The binding site on this target, an HNH endonuclease from Streptomycetaceae, posed a mixed chemical problem. A helix presented tryptophans alongside positively charged arginines, a neighbouring strand offered small and aliphatic side chains, and a loop added lysines. A binder had to cover the nonpolar surface while accommodating the charges around it. The binder was a 112-residue nanobody, numbered here sequentially along its chain rather than by an antibody scheme. All structures and effects reported below were computed, not measured.

Target sequence: MKRPGNVLTAVLAAHGGRCACHGACGKTHTGDDERCNATHSAKNKPLLAAPQTPHASEVQNAAAPLAELRPWCWACWRDALAAERARVSEQRSQELADMQIDLFDIGTDTAA

Starting nanobody sequence: EVQLVESGGGLVQAGGSLRLSCVASGITISDAFLAWYRQPPGNERDWVATIDQGVTSYADSVKGRFTVSRDNAKNTLYLQMNSLEPEDTATYYCWDFDNDIWGQGTLVTVSS

In silico complex, binder last:
């Protein structure tokens, strides 16, 4: 994990002091450009420099290169991350269920 | 119920190091969006550091000197503070974003 003291500063300089979420959090943003209006507050709730597309994997989030990082308000980041983790979990559950069905079907006749 | 308990504060010489602990119950540290804040005597509470799913951020005043980390087996968040300065004197709090729960705080005093 990189811990330069200026990663957030670099992301804010490159992308501005406004949350970059366009709805990955699951909400419809009614602000300008259909984008979240939350702004950076250095002393209270700063924006988070985090991957433009949240990863379900902590390791992938930590390893994201600077070019992938965008400013996020904490609420949008948490909701977007939760949505991605739920999607991955559901996909995994569906794959396991499909495997279970296939195993049971192996020993039965199939209709022509 | 969610509880956060800080410890590890104390008196330390300028230039010294100290590690704070925040033990959590009712949440799983590896899944939580957590932050450290500090309140200097007679002043407002200021953001220090944030960690969520591999993404970390630090206030400019502590960058390069403080490191946030976790021990998932102990369900504990840490703040390693190096090269301490008198201006780091404060009560330090951990905070859970999702539940809006604060610990009771631990006092750090840095003598010049």
């Amino acid at each position: 994990m990189k811990r330069p003291g200026n990663v957030l500063t670099a992301v804010l300089a490159a992308h501005g002091g406004r949350c970059a979420c366009h709805g990955a959090c699951g909400k419809t943003h009614t602000g300008d450009d259909e984008r979240c209006n939350a702004t950076h507050s250095a002393k209270n709730k700063p924006l988070l420099a985090a991957p433009q597309t949240p990863h379900a994997s902590e390791v992938q989030n930590a390893a994201a290169p600077l070019a992938e990082l965008r400013p996020w308000c904490w609420a949008c980041w948490r909701d977007a991350l939760a949505a991605e983790r739920a999607r991955v979990s559901e996909q995994r559950s569906q794959e396991l269920a499909d495997m279970q069905i296939d195993l049971f079907d192996i020993g039965t006749d199939t209709a022509a | 119920e969610v509880q956060l308990v800080e410890s590890g504060g104390g008196l330390v010489q300028a230039g010294g190091s100290l590690r704070l602990s925040c033990v959590a119950s009712g949440i799983t540290i590896s899944d939580a969006f957590l932050a450290w804040y500090r309140q200097p005597p007679g002043n407002e509470r200021d953001w220090v550091a944030t960690i969520d799913q591999g993404v970390t951020s630090y206030a400019d005043s502590v960058k390069g000197r403080f490191t946030v980390s976790r021990d998932n087996a102990k369900n504990t968040l840490y703040l390693q503070m190096n090269s301490l300065e008198p201006e780091d004197t404060a009560t330090y709090y951990c905070w859970d974003f999702d539940n809006d729960i604060w610990g009771q705080g631990t006092l750090v005093t840095v003598s010049s």

In the starting model, binder F33, W47, W95 and F97 gathered around target W74, while binder D52 and D98 formed salt bridges with target R78. Each variant was made from, and compared with, the best design available at that point, called the parent sequence.

## Variant 1: positions 54 and 98

The variant carrying G to K at position 54 and D to Q at position 98 lost much of the parent's predicted binding strength. Binder G54, in CDR2, had lain at the edge of target E58 and A62, and D98, in CDR3, had paired with target R78. The mutations added a long side chain where there had been none and neutralized a partner of the arginine. No reliable complex was obtained, and either mutation could have been responsible.

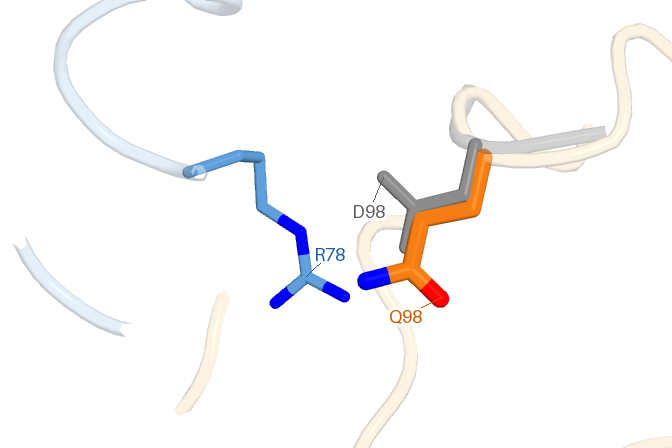
D to Q at position 98, overlaid on the parent pose near target R78, with the old side chain in gray, the new one in orange and the target in blue. Each close-up shows one of several predicted models, with close polar atoms joined by dashes; the discussion ignores those that don't recur across predictions.

## Variant 2: positions 55 and 98

V to T at position 55, with D to Y at position 98, gave a much worse predicted binder. Binder V55, in CDR2, had rested against target L48, A50 and W77. Threonine has a similar shape but brings a hydroxyl to that nonpolar patch, and tyrosine cannot form the salt bridge with target R78. The variant could not be placed with confidence, and the two effects were not separable.

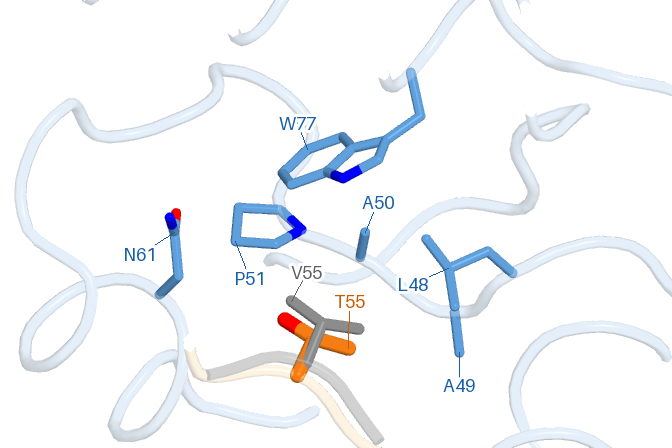
V to T at position 55, overlaid on the parent pose near target L48, A50 and W77.

## Variant 3: positions 33 and 98

With F to L at position 33 and D to N at position 98, the predicted interaction was severely undermined. Binder F33, in CDR1, had contacted target W74, W77 and R78. Leucine remains hydrophobic but lacks the flat aromatic face suited to such neighbours, while asparagine keeps the shape of aspartate without its charge. No dependable pose emerged to show which loss mattered.

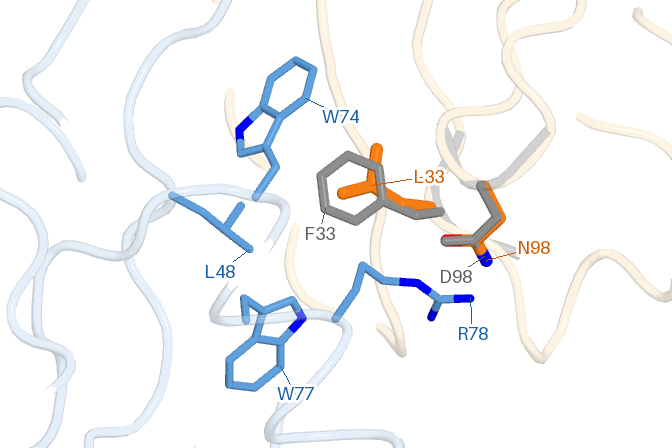
F to L at position 33 and D to N at position 98, overlaid on the parent pose near target W74, W77 and R78.

## Variant 4: position 95

A single mutation was made, W to E at position 95, and the outcome was a steep decline in predicted binding. Binder W95, in CDR3, had lain against target K45 and W74. Glutamate could in principle pair with the lysine, but no credible binding arrangement was found. This particular parent may have relied on the packing supplied by the large ring.

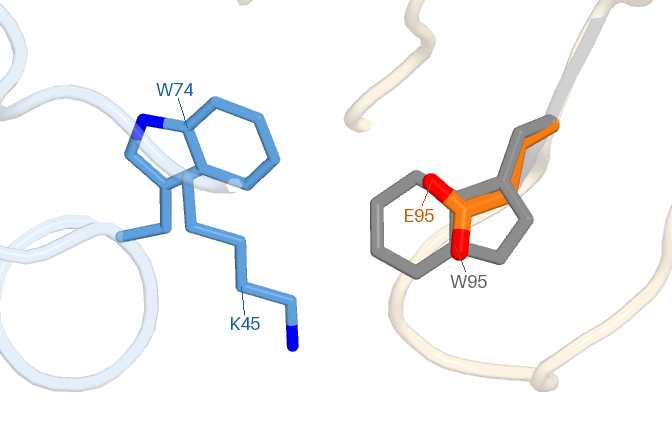
W to E at position 95, overlaid on the parent pose near target K45 and W74.

## Variant 5: position 97

In the variant with F to I at position 97, the binder's modelled hold on the target was far weaker. Binder F97, in CDR3, had covered W74, A75 and R78 on the target helix, and the isoleucine variant had no trustworthy pose. Because this mutation stood alone, it suggested that hydrophobicity was insufficient here and that the reach and flatness of a ring mattered.

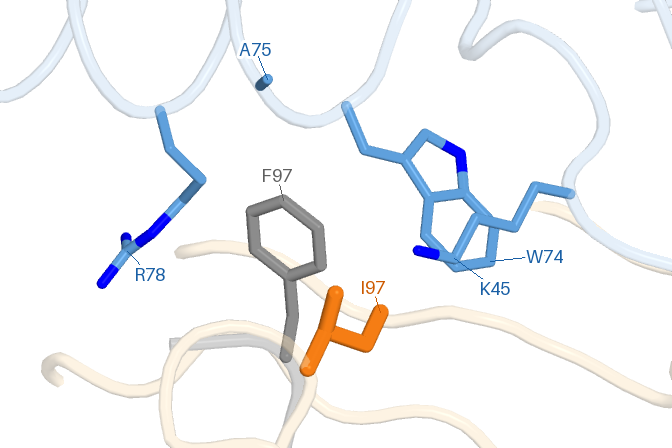
F to I at position 97, overlaid on the parent pose near target W74, A75 and R78.

## Variant 6: positions 55 and 97

The interaction made by the variant with V to P at position 55 and F to L at position 97 was predicted to be far weaker than the parent's. Proline restricts the backbone and might have distorted CDR2 where it met target L48, A50 and W77. Leucine again removed the ring beside target W74 and R78. The complex was too uncertain to interpret, although the result was consistent with an aromatic preference at binder position 97.

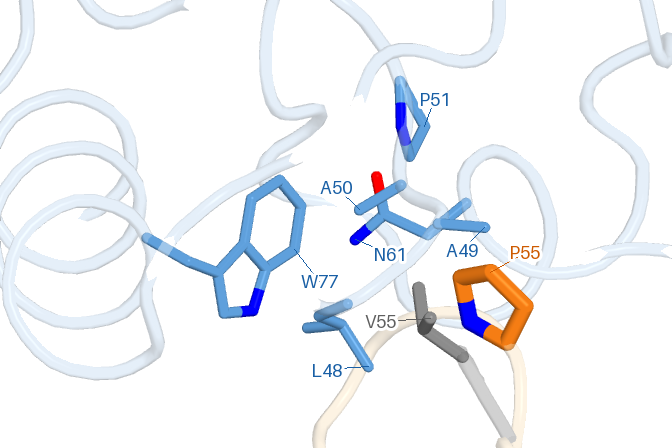
V to P at position 55, overlaid on the parent pose near target L48, A50 and W77.

## Variant 7: positions 97 and 98

F to Y at position 97, with D to N at position 98, produced essentially no change in predicted binding. Binder Y97 kept the ring against target W74 and R78, reached K45, and hydrogen-bonded to the backbone of A75. Binder N98 only grazed target R78, giving up the salt bridge. Elsewhere, binder F33 gained contact with target L48, and binder W47 with target L8.

A gain at one position may have offset a loss at the other. The charge at position 98 was evidently dispensable in this setting, so the earlier declines could not simply be assigned to its removal. The starting design remained the parent sequence.

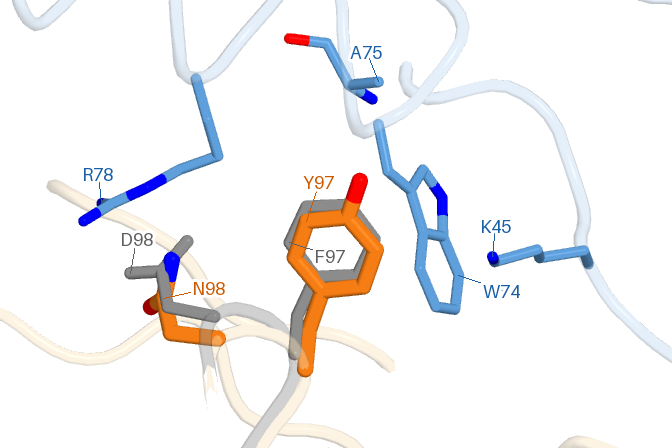
F to Y at position 97 and D to N at position 98, with target K45, W74, A75 and R78.

## Variant 8: positions 54 and 98

G to Q at position 54 and D to E at position 98 together badly undermined the predicted interaction, leaving no well-defined complex. Glutamate preserved the charge facing target R78, though on a longer side chain. Glutamine added bulk near target E58 and A62. A decline despite the retained charge raised the possibility that position 54 had little room, but neither mutation was isolated.

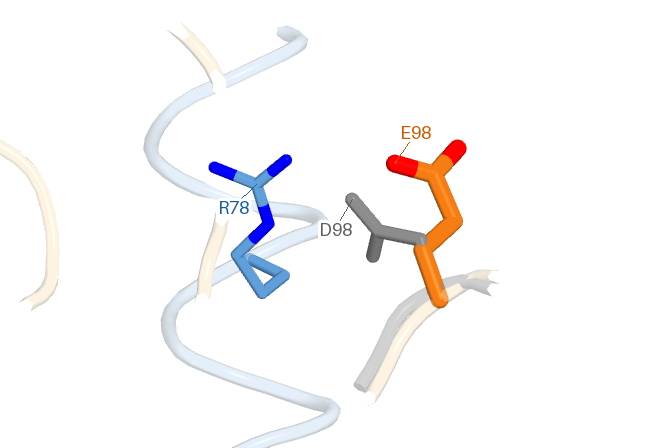
D to E at position 98, overlaid on the parent pose near target R78.

## Variant 9: positions 52 and 98

The binder was given D to Q at position 52 and D to P at position 98, and predicted binding declined sharply. Binder D52, in CDR2, had hydrogen-bonded to target W77 and formed a close salt bridge with R78. The mutations removed both carboxylates around that arginine and constrained the CDR3 backbone. Either change could plausibly explain why no convincing pose was found.

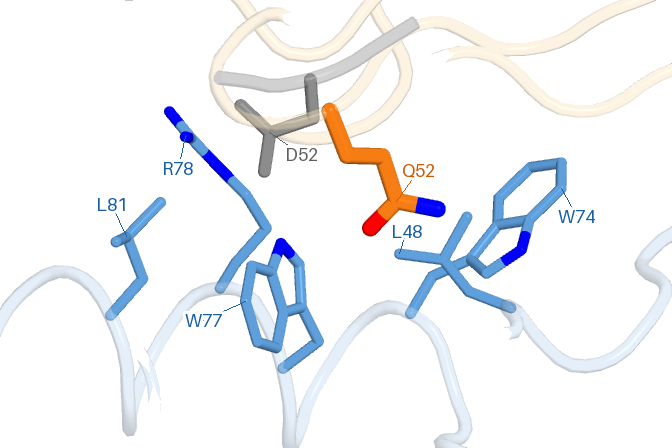
D to Q at position 52, overlaid on the parent pose near target W77, R78 and L81.

## Variant 10: positions 55 and 57

With V to L at position 55 and S to I at position 57, the binder's predicted hold was much weaker. Binder V55 had fitted against target L48, A50 and W77, whereas S57, also in CDR2, had only brushed L48. Both replacements were larger and hydrophobic, and might have crowded the target strand. This could not be checked, because the variant's placement was unreliable.

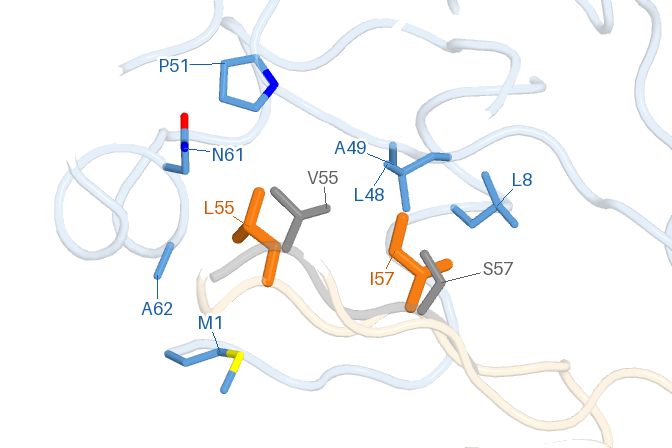
V to L at position 55 and S to I at position 57, overlaid on the parent pose near target L48, A49 and P51.

## Variant 11: positions 56 and 97

The variant with T to I at position 56 and F to Y at position 97 gained predicted strength over the parent. Binder position 56, in CDR2, made no persistent target contact before or after mutation. Y97 stayed against target W74 and R78 and again hydrogen-bonded to the backbone of A75. Binder F33 shifted its contact from target W77 to L48, while binder V55 lost target L48 and binder W95 lost target K45.

The tyrosine hydroxyl offered the most direct explanation, although an indirect contribution from I56 could not be excluded. Both mutations were carried into the new parent sequence.

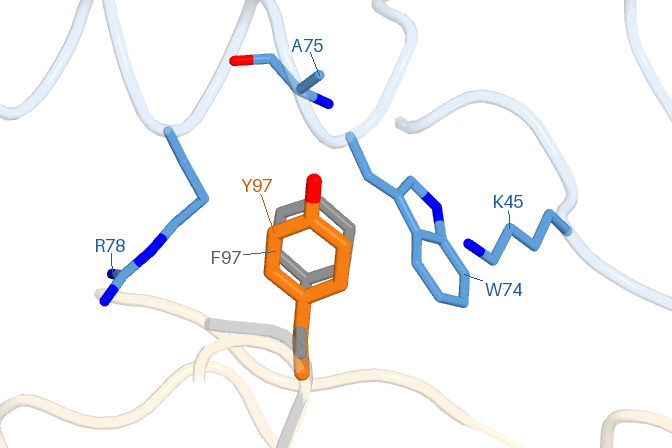
F to Y at position 97, with target K45, W74, A75 and R78.

## Variant 12: position 52

D to W at position 52 yielded a far worse predicted binder. The tryptophan contacted target L48, W74 and W77, but the hydrogen bond to W77 and the salt bridge with R78 disappeared. The backbone hydrogen bonds from binder D31 to target R78 and from binder Q53 to target N61 were also lost, as was the contact between binder V55 and target W77. The new nonpolar contacts apparently could not compensate for disrupting this network.

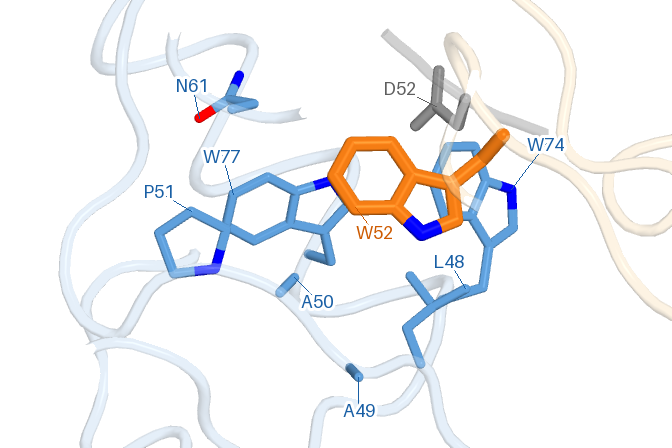
D to W at position 52, with target L48, W74 and W77.

## Variant 13: position 57

Owing to S to N at position 57, the predicted interaction was reinforced. Serine had made only marginal contact with target L8, L48 and A49. Asparagine settled against L48 and A49 and hydrogen-bonded to the A49 backbone, suggesting that its amide reached a polar group on the strand that serine had left unused. Binder F33 also regained target W77, and binder V55 met target N61. N57 was retained in the parent sequence.

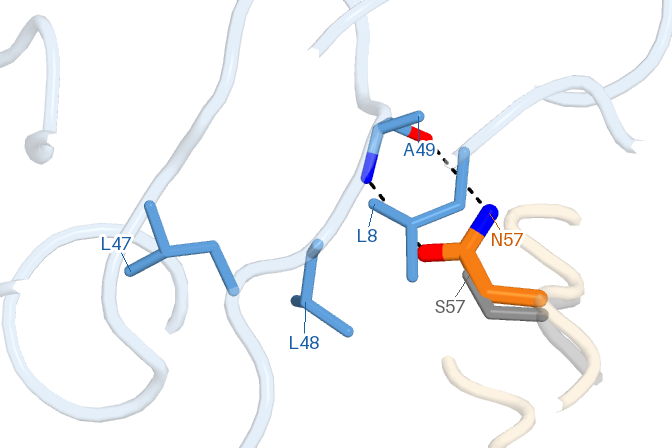
S to N at position 57, with target L8, L48 and A49.

## Variant 14: position 54

The mutation G to E at position 54 brought a large decline in predicted binding. Where glycine had skirted target E58, N61 and A62, glutamate pressed against E58, placing like charges together. Binder F33 and V55 lost target W77, and binder Q53 lost its backbone hydrogen bond to target N61, although binder Y37 gained contact with target N44. Repulsion probably contributed. The lysine and glutamine variants had also fared poorly, albeit with second mutations, so bulk or lost backbone freedom may have mattered too.

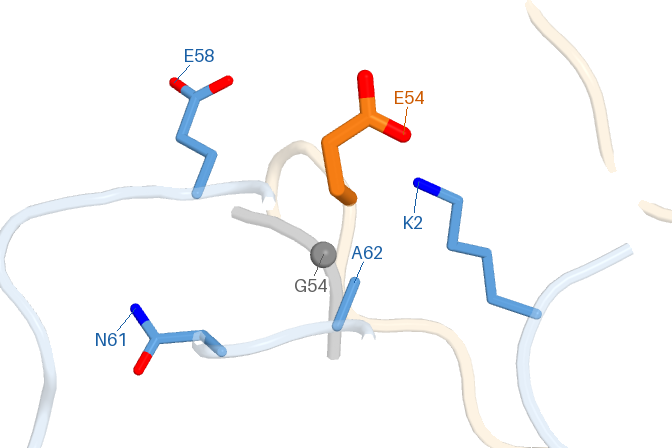
G to E at position 54, with target E58, N61 and A62.

## Variant 15: position 95

In the variant with W to G at position 95, the binder's predicted hold was about the same. The tryptophan's contact with target W74 vanished, glycine made no lasting contact, and binder V55 lost target N61. The ring therefore seemed to contribute little in this parent, where it no longer engaged target K45. The mutation was not kept.

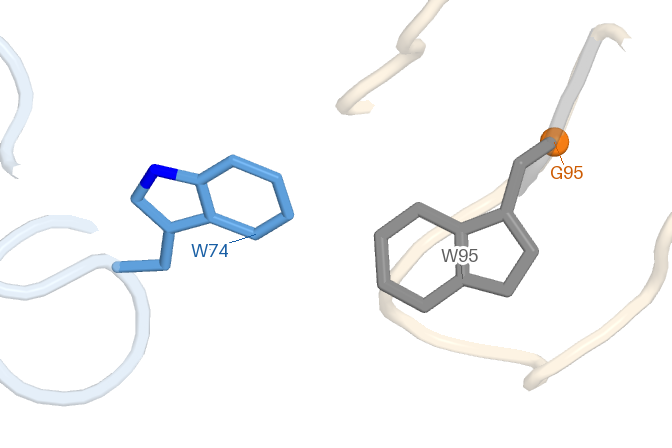
W to G at position 95, with target W74.

## Variant 16: position 57

The variant with N to I at position 57 lost a great deal of predicted strength and had no reliable pose. Isoleucine cannot make the side-chain hydrogen bond to the backbone of target A49. However, serine had been tolerated without that bond, so the branched, nonpolar side chain probably also fitted poorly beside the strand, consistent with variant 10.

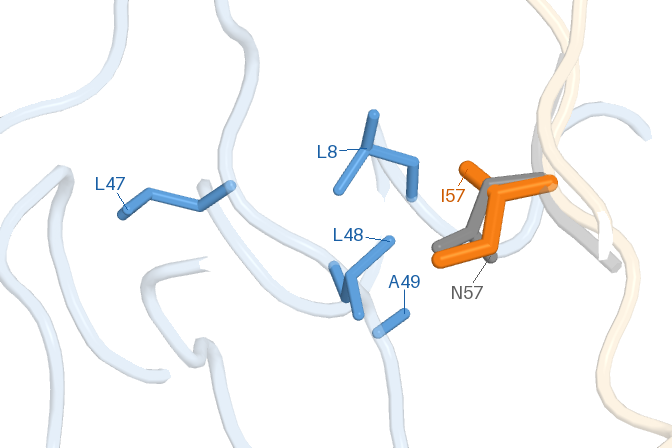
N to I at position 57, overlaid on the parent pose near target L48 and A49.

## Variant 17: position 31

D to V at position 31 left predicted binding roughly unchanged. This CDR1 residue lost its salt bridge with target R85 but kept the hydrogen bond from its backbone to target R78. The salt bridge thus appeared to add little, perhaps because it was exposed to solvent. The parent kept D31.

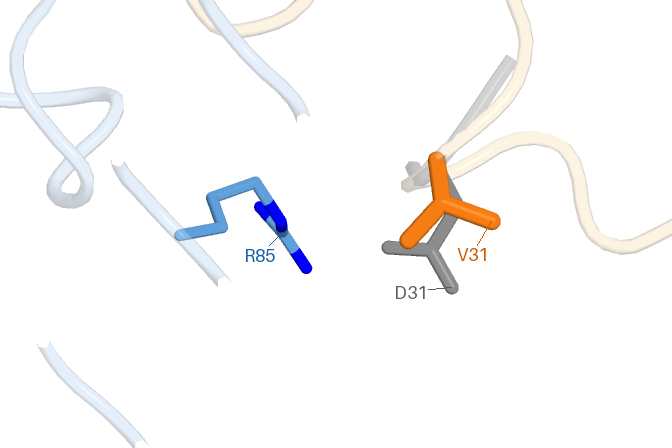
D to V at position 31, with target R85.

## Variant 18: position 95

As a result of W to E at position 95, the predicted interaction was reinforced. Binder E95 exchanged the tryptophan's contact with target W74 for a salt bridge with target K45. Binder A35 gained contact with target W74, binder Y37 with target N44, and binder D98 packed more closely with target R78. The mutation was retained.

The same mutation had been strongly unfavorable in variant 4, before I56, N57 and Y97 were present. Those residues may have secured the pose enough to make the tryptophan expendable, as variant 15 suggested, allowing a charge pair to pay off.

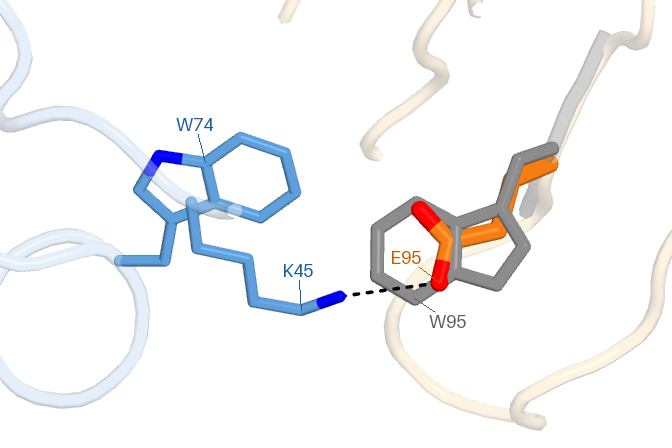
W to E at position 95, with target K45 and W74.

## Final design and site preferences

Variant 18 was the best design overall, with a confidently modelled interface and far better predicted binding than the start. It carried T to I at position 56, S to N at position 57, W to E at position 95 and F to Y at position 97.

Final nanobody sequence: EVQLVESGGGLVQAGGSLRLSCVASGITISDAFLAWYRQPPGNERDWVATIDQGVINYADSVKGRFTVSRDNAKNTLYLQMNSLEPEDTATYYCEDYDNDIWGQGTLVTVSS

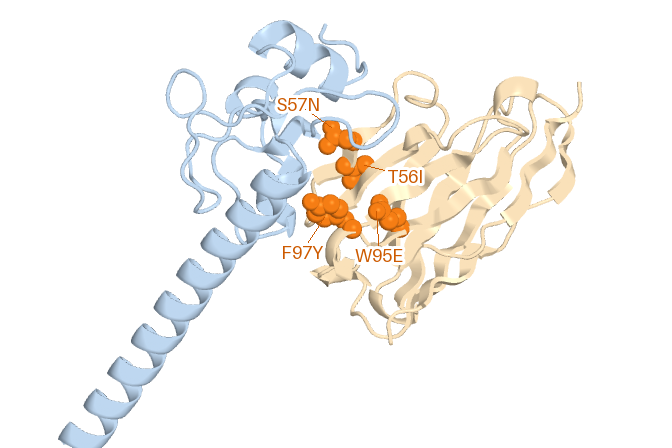
The final complex, with the target in pale blue, the binder in pale orange and side chains that differ from the start as orange spheres.

The predictions favored aromatic cover for the target helix around W74 and R78, together with precisely placed polar groups. Binder position 97 called for a ring, with tyrosine also bonding to the backbone of target A75. Position 52 favored aspartate, linking target W77 and R78, and position 57 favored asparagine, bonding to the backbone of target A49. Position 95 favored glutamate opposite target K45, but only in the later background.

Binder F33, V55 and D98 remained in the interface, although they were mutated only in pairs and their individual importance was unresolved. Framework contacts, including binder D46 and W47 with target K43 and binder R70 with target E58, were untested. The salt bridge at position 31 appeared optional. The predictions disfavored aliphatic residues at position 97, tryptophan at 52, isoleucine at 57, and long side chains in place of glycine at 54, notably an acidic one beside target E58.